# Stepwise changes to a minibinder against glutathione transferase

Target, a glutathione transferase from Bilateria: MEFGYWDIRGLAHPIRLLLEYTGTAYTDKRYVTGEAPNYDKSEWLDVKEKLGLPFPNLPYLLDGDVKLTQSNTIMRYIAMKHGLCGKTEKEQINVSFMENVVMDFRMGLVTIVYNPNFETLKGPYLENLPIHLKRFSNFLGERSWFAGDNITYADFLVYDILDLHSSRNNLPK

Starting minibinder: MIFDRLIKHFERLKKGLKERNSEGIKELLEQLRSAESFRKFLEKVENNPDAVEEILINLSDDDDLFLFEFFDDF

Predicted starting complex, target first:
């Protein structure tokens, strides 16, 4: 099994956490960009169309004849092999629900931090942040895990996006 | 605190990860916050959301940006 992504956290962090949690043997293929301001992507672009991916992108997963992109599908594929997709229909629905909620939350953050109108967008984002985090808290409720009684890959996704929003860079690199 | 459930979940998952005891997990856990640091973040968000603006600015300027690699095909 080969997992490929940039040599950064990004979308790979919950996937790498899940791979390690499940004890899955894998090659962690990391692609490096060139220096700013050009950010040369040729290391990836030179192989992108040669991996047999139906929809070439990063991250990707290669596992024999299985060739996937889409980070949430990669998470689900790994989780299915280890019983981490929910034990009941209700848990399986909650997993699907949470992965889409987390992706929306991640895309909301991406949209503002790279937006030319960041100064206009940051105020409403910051005002809504405590409300949105309260929704995660209320959804978890008294349960141990976001999907229900059992740990699933949704817990890794929620953990990652919440950690990303914390004051991570208080320490020097 | 209104976010105590999130802190308990954060601790629970981190404990489960540590119990796997792999070299890969040790490296990944170095990128994760302590429960105390996460609690302080949640207190800032609840009481003074403007205090977390620096996180958004740092994410936009950091070479380790987690977000822009979604769309690397262009």
């Amino acid at each position: 099994m080969e997992f490929g992504y940039w040599d950064i956290r990004g979308l790979a962090h919950p996937i790498r956490l899940l791979l390690e949690y499940t004890g899955t043997a894998y090659t962690d293929k990391r692609y490096v960009t060139g220096e700013a301001p050009n950010y040369d992507k040729s290391e990836w672009l030179d192989v992108k169309e040669k991996l047999g991916l139906p929809f070439p992108n990063l991250p990707y997963l290669l596992d024999g004849d299985v060739k996937l992109t889409q980070s949430n599908t990669i998470m689900r594929y790994i989780a299915m092999k280890h019983g981490l997709c929910g034990k009941t229909e209700k848990e399986q629905i909650n997993v699907s629900f949470m992965e889409n909620v987390v992706m929306d939350f991640r895309m909301g953050l991406v949209t503002i931090v790279y937006n030319p109108n960041f100064e206009t967008l940051k105020g409403p984002y910051l005002e809504n942040l405590p409300i949105h985090l309260k929704r995660f808290s209320n959804f978890l409720g008294e349960r141990s895990w976001f999907a229900g009684d059992n740990i699933t890959y949704a817990d890794f996704l929620v953990y990652d996006i919440l950690d990303l929003h914390s004051s991570r860079n208080n320490l020097p690199k | 605190m209104i976010f105590d459930r999130l802190i308990k979940h954060f601790e629970r998952l981190k404990k489960g990860l540590k119990e796997r005891n792999s070299e890969g997990i040790k490296e990944l856990l170095e990128q994760l916050r302590s429960a105390e640091s996460f609690r302080k973040f949640l207190e800032k968000v609840e009481n003074n959301p403007d205090a977390v603006e620096e996180i958004l600015i740092n994410l936009s300027d950091d070479d380790d940006l987690f977000l822009f690699e979604f769309f690397d095909d262009f």

Every structure and binding outcome here came from a computed prediction, and none was measured.

## Trial 1: G24S/D50M

Binder G24 in helix 2 only grazed target E20, as D50 in helix 4 did target L126. With G24S/D50M, predicted affinity stayed about where it was, and the starting design was kept. S24 rested against target E20 and M50 against G123 and L126, but packing lost at binder V45, L67 and F70 may have offset these additions.

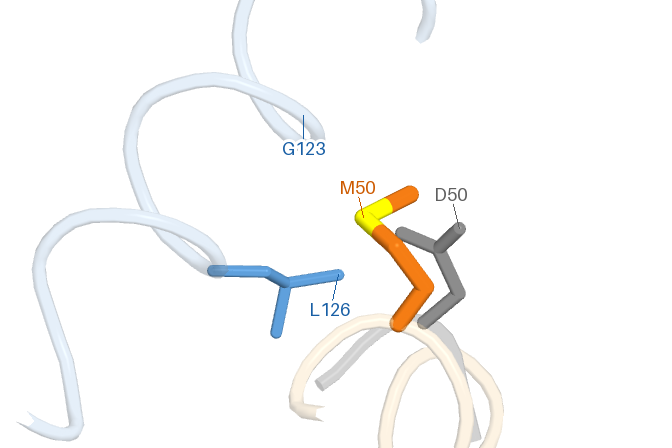
D50M beside target G123 and L126, with the old side chain gray, the new one orange and target residues blue. These views use one predicted model apiece and draw its polar contacts as dashes; some don't hold up in repeat predictions, and the text doesn't count them.

## Trial 2: I25M/L67N

Binder I25 in helix 2 touched target E20, and loop residue L67 lay against target V110 and Y114. The predicted binding outlook was positive, making this the best design so far. The longer, flexible M25 reached target Y21 as well as E20, N67 moved to target L11, and binder L17 gained target F156 and Y159. Better packing against these aromatic residues may have helped, though neither change was tested alone.

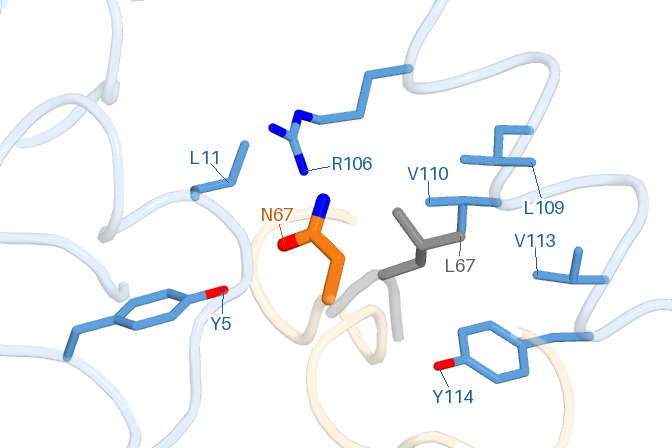
L67N among target residues including L11, V110 and Y114.

## Trial 3: L17A/M25L

Binder L17 in helix 1 sat against target Y21, F156 and Y159, while M25 touched target E20 and Y21. This variant was predicted to bind less tightly than the best design so far and was dropped. L25 kept methionine's partners, but A17 only brushed target Y21. Losing hydrophobic bulk at position 17 seemed the likelier cause.

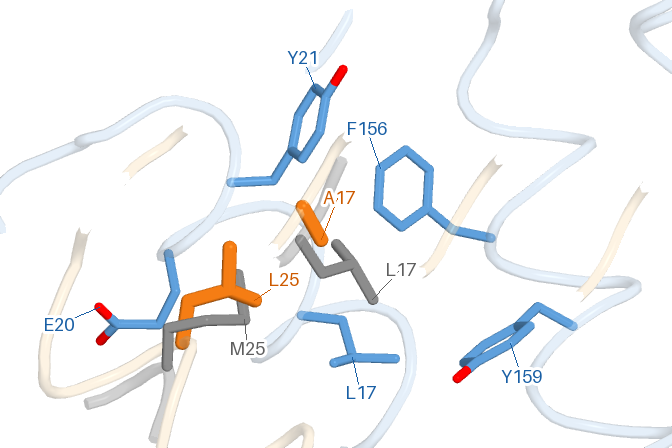
L17A and M25L near target L17, E20, Y21, F156 and Y159.

## Trial 4: R12L/F66L

Binder R12 in helix 1 lay along target S144 and W145, hydrogen bonding to the S144 backbone. Loop residue F66 met target Y114 through packing and its own backbone hydrogen bond. Under R12L/F66L, the modelled interface became neither stronger nor weaker, and the pair was set aside. Both leucines kept the packing without the hydrogen bonds, and L66 added target V110, suggesting those bonds were dispensable.

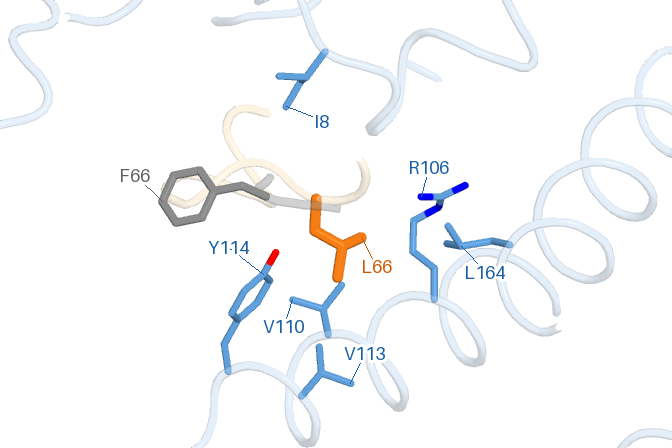
F66L with target residues including V110, V113 and Y114.

## Trial 5: M25E/E53D

Binder M25 touched target E20 and Y21, while E53 in helix 4 touched target L126 and formed a salt bridge with K122. Carrying M25E/E53D, the binder was predicted to attach far less firmly, and the pair was discarded. D53 kept the salt bridge but lost target L126, and E25 hardly reached target E20. Charge repulsion between these two glutamates was a plausible cause, although the shorter D53 may have contributed.

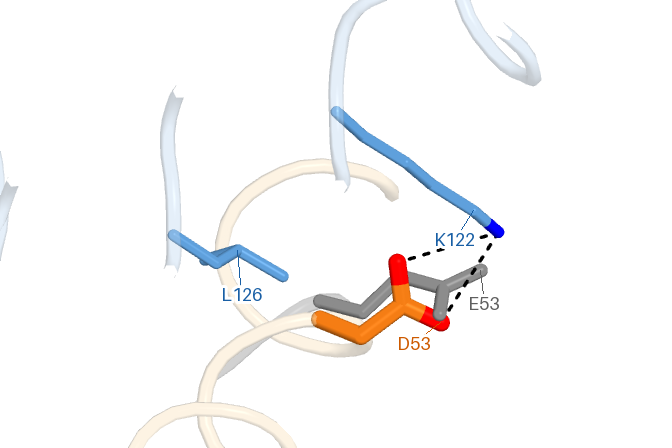
E53D beside target K122 and L126.

## Trial 6: I57A/D72E

Binder I57 in helix 4 leaned on target F118, and D72 in the terminal loop hydrogen bonded to target W44. With I57A/D72E, computed affinity held roughly level, and neither change was kept. A57 still touched target F118, while E72 retained the hydrogen bond and added a salt bridge to target K48. Such ion pairs compete with water, which may explain the lack of a net gain.

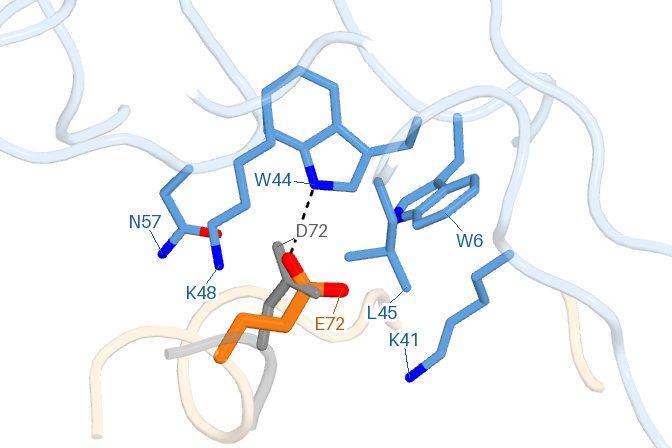
D72E with target residues including W44 and K48.

## Trial 7: M25I/E69L

Binder M25 contacted target E20 and Y21. Loop residue E69 touched target L11 and N57, with its backbone hydrogen bonded to the latter. The predicted binding outlook was negative, so the pair was dropped. I25 lost target Y21, L69 shifted to target Y114, and binder L17 lost target F156 and Y159. This undid packing gained in trial 2, but the rearranged loop could also have been responsible.

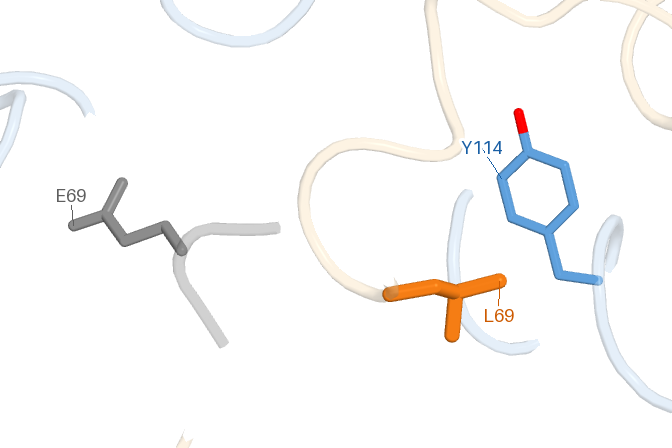
E69L near target Y114, with the old binder laid onto the new pose.

## Trial 8: M25P/F71A

Binder M25 rested on target E20 and Y21, whereas loop residue F71 had no consistent partner. The variant was expected to bind less tightly than the best design so far and was not kept. P25 made no lasting contact, A71 skimmed target K41, and binder S22 and L28 both let go of target E20. Proline lacks a backbone amide hydrogen and may have distorted helix 2.

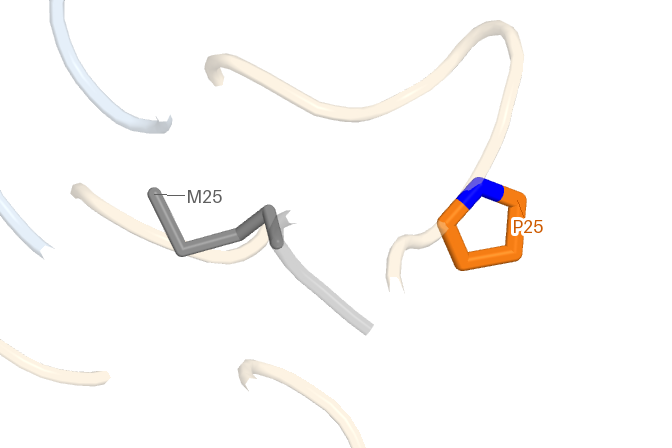
M25P with the old binder laid onto the new pose and no target residue close enough to draw.

## Trial 9: L6K

Binder L6 in helix 1 nestled against target F136, S137 and L162. Under L6K, the predicted interface became far weaker, and leucine was retained. The complex could not be modelled with confidence, so no contacts could be assigned to K6. The likely problem was the cost of burying a charge in a largely hydrophobic patch.

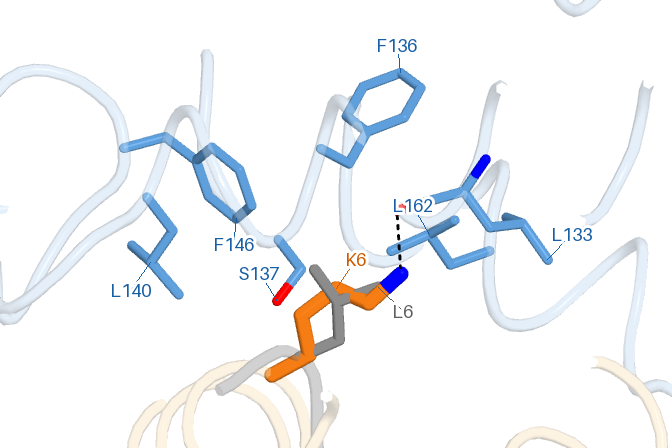
L6K with target residues including L133, F136, S137 and L162.

## Trial 10: R5Q/N67L

Binder R5 in helix 1 hydrogen bonded to the backbone of target G141 and formed a salt bridge with E142. Loop residue N67 touched target L11. Carrying R5Q/N67L, the binder was predicted to attach with about equal firmness, and the pair was set aside. Q5 hydrogen bonded to target E142, perhaps replacing the salt bridge, and L67 met target I8 and T33. Restoring leucine without a net cost hinted that N67 was not essential.

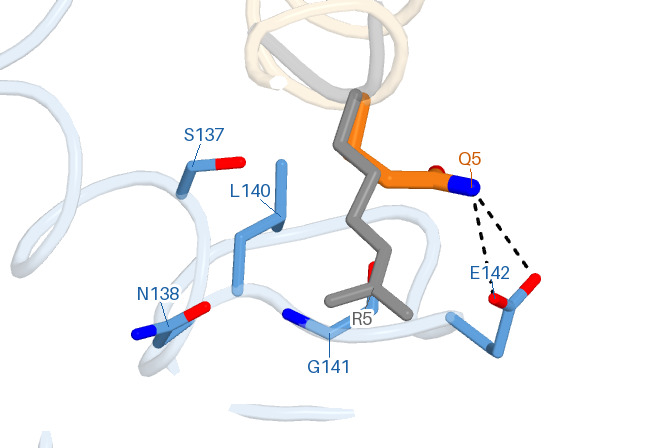
R5Q with target residues including G141 and E142.

## Trial 11: L32N

Binder L32, in the loop after helix 2, lay against target L17, Y159 and D163. With L32N, predicted affinity rose, giving a new best design so far. N32 stayed against target Y159 and hydrogen bonded to H13 and D163. Asparagine is close to leucine in size, and its amide probably satisfied polar groups that leucine could not.

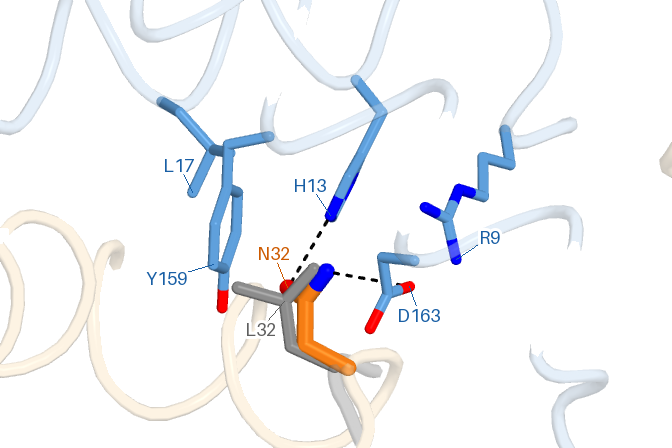
L32N among target R9, H13, L17, Y159 and D163.

## Trial 12: L17D/E54Y

Binder L17 contacted target L17, Y21, F156 and Y159, while E54 in helix 4 had no regular partner. The computed binding outlook was negative, and the pair was discarded. D17 lost steady contact, Y54 only grazed target R168, and binder H9 and R20 also shed interactions. As in trial 3, helix 1 appeared to need a sizeable nonpolar side chain here.

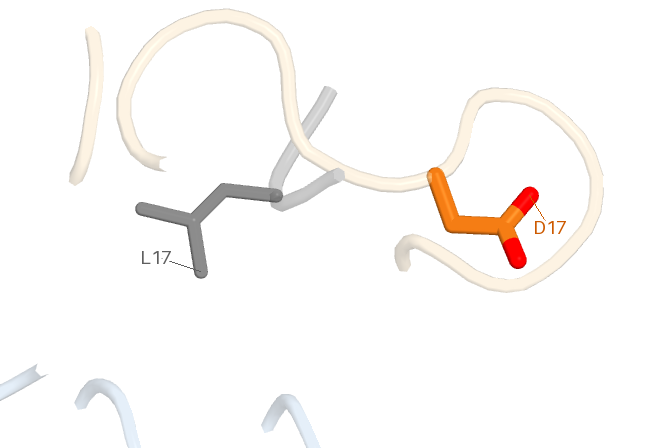
L17D with the old binder laid onto the new pose and no target residue near enough to draw.

## Trial 13: M25V/L56F

Binder M25 now touched target L17, E20 and Y21, and L56 in helix 4 sat among target F118, K122, Y125 and L126. The variant was predicted to bind about as tightly as the best design so far and was not adopted. V25 kept only target E20, while the larger F56 added target L109 and I112. A loss and a gain may have cancelled, or both changes may simply have been tolerated.

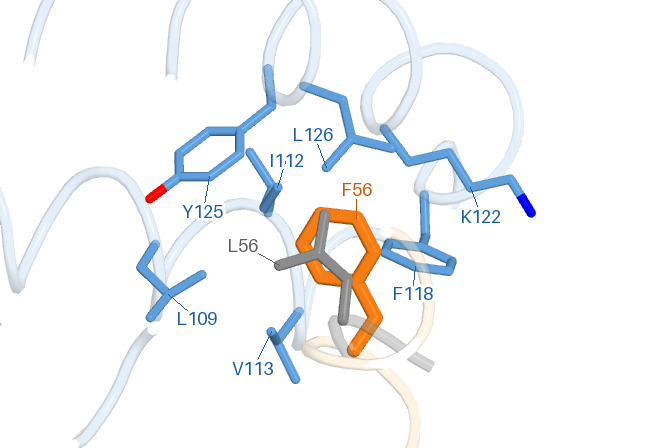
L56F among target residues including L109, I112, F118 and Y125.

## Trial 14: F66Y/F68Y

In the binder's terminal loop, F66 engaged target Y114, and F68 touched target W6, I8, T33 and K41. Under F66Y/F68Y, predicted interface strength was essentially unchanged, so the phenylalanines stayed. Y66 preserved its contacts and Y68 lost only target K41. The added hydroxyls apparently found nothing useful to bond with.

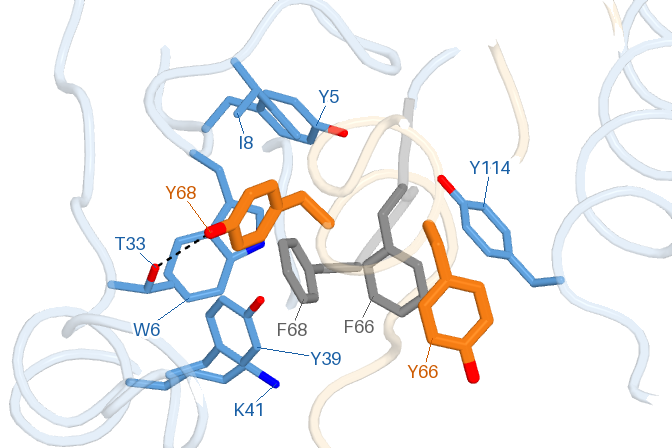
F66Y and F68Y with target residues including W6, I8, T33, K41 and Y114.

## Trial 15: R5K/F70R

Binder R5 engaged target G141 and E142, and loop residue F70 touched target M107. Carrying R5K/F70R, the binder was expected to attach about as firmly, and neither change was kept. K5 preserved the salt bridge to target E142, while R70 found no stable partner. The packing of F70 therefore seemed to contribute little.

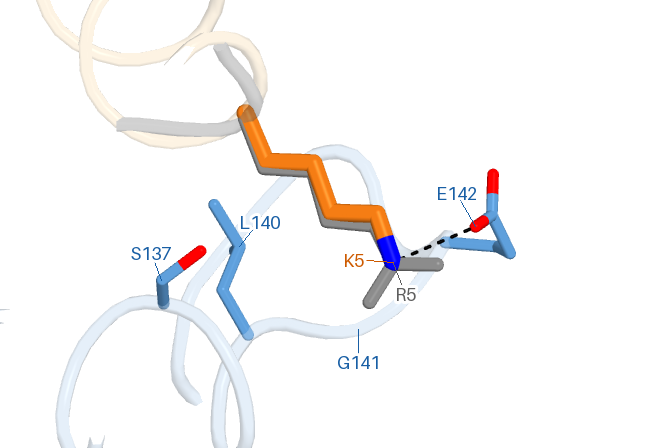
R5K beside target S137, L140, G141 and E142.

## Trial 16: R5K

Binder R5, with its bond to the target G141 backbone and salt bridge to E142, was now changed alone. With R5K, predicted affinity stayed about the same, and arginine remained. Lysine kept the salt bridge and lost the hydrogen bond. Together with trial 10, this suggested that several polar side chains could serve here.

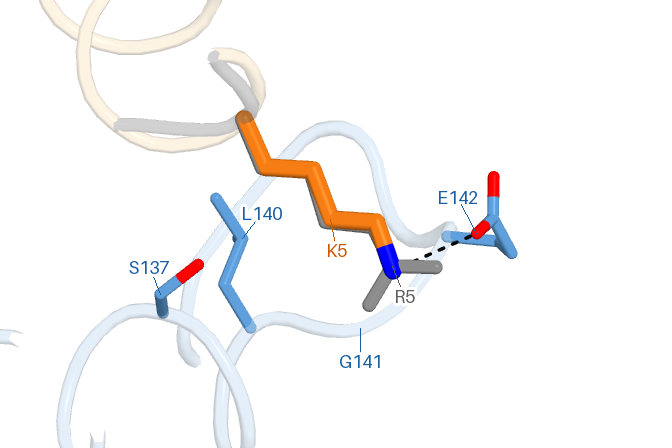
R5K alone, near target S137, L140, G141 and E142.

## Trial 17: S37E/F68P

Binder S37 in helix 3 brushed target L171 and P172, while F68 lay against target W6, I8, T33 and K41. The predicted binding outlook was neutral, and the pair was set aside. E37 had no persistent contact, and P68 moved to target Y114. The terminal loop seemed able to exchange partners at little cost.

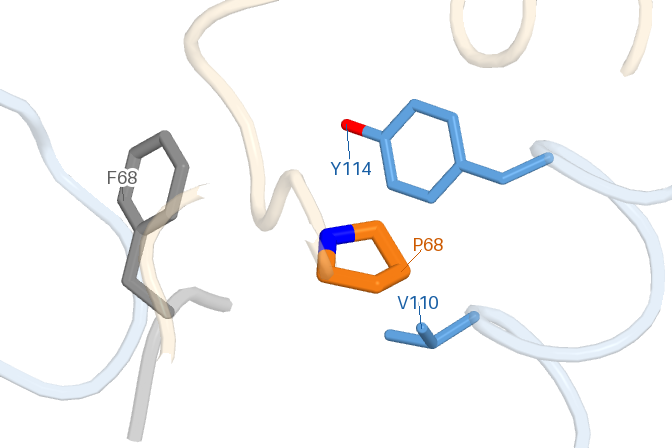
F68P near target V110 and Y114, with the old binder laid onto the new pose.

## Trial 18: I55W/S60R

In binder helix 4, I55 touched target S167 and S60 touched target V113. This variant was predicted to bind more tightly than the best design so far and replaced it. W55 settled against target Y125 and H165 and hydrogen bonded to the L164 backbone. R60 lay along target V113 and F118 and bonded to the V113 backbone. Both larger side chains combined packing with a hydrogen bond donor, which probably helped, though their shares were not separated.

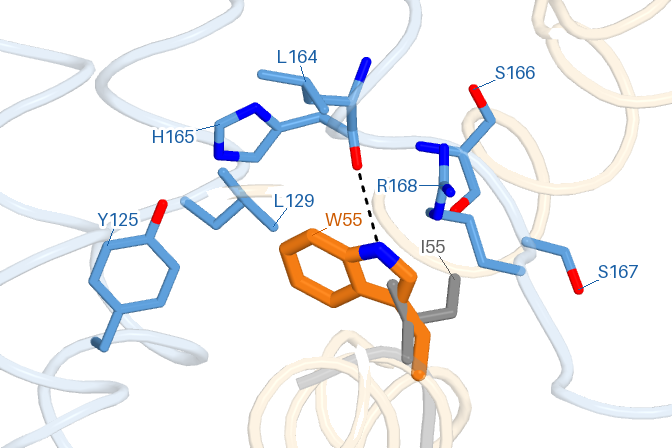
I55W with target residues including Y125, L164 and H165.

## The design carrying I25M/L32N/I55W/S60R/L67N

Trial 18 gave the overall best design, which had a confidently modelled interface and was predicted to bind far better than the start.

Final sequence: MIFDRLIKHFERLKKGLKERNSEGMKELLEQNRSAESFRKFLEKVENNPDAVEEWLINLRDDDDLFNFEFFDDF

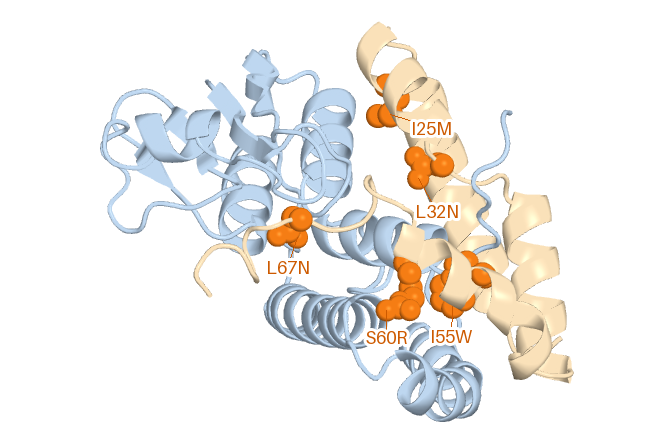
The whole final complex, with the target pale blue, the binder pale orange and side chains that differ from the start as orange spheres.

## What this target wanted from a binder

The predictions favored hydrophobic anchors on binder helix 1, with L6 against target L133 and F136, and binder L17 against target Y21, F156 and Y159. At binder position 25 they favored a nonpolar residue compatible with a helix: methionine was carried forward, although valine was tolerated alongside L56F. Position 32 did better with a small polar amide facing target H13 and D163, the only gain traced to a single change. On helix 4, W55 and R60 were favored as a pair, reaching both aromatic side chains and backbone groups on the target.

The predictions disfavored lysine at binder position 6, along with variants carrying alanine or aspartate at 17, or glutamate or proline at 25. Polar replacements at position 5 and most changes in the terminal loop made little difference. Overall, they favored keeping charge off the hydrophobic anchors and placing hydrogen bonding side chains where they could also pack closely.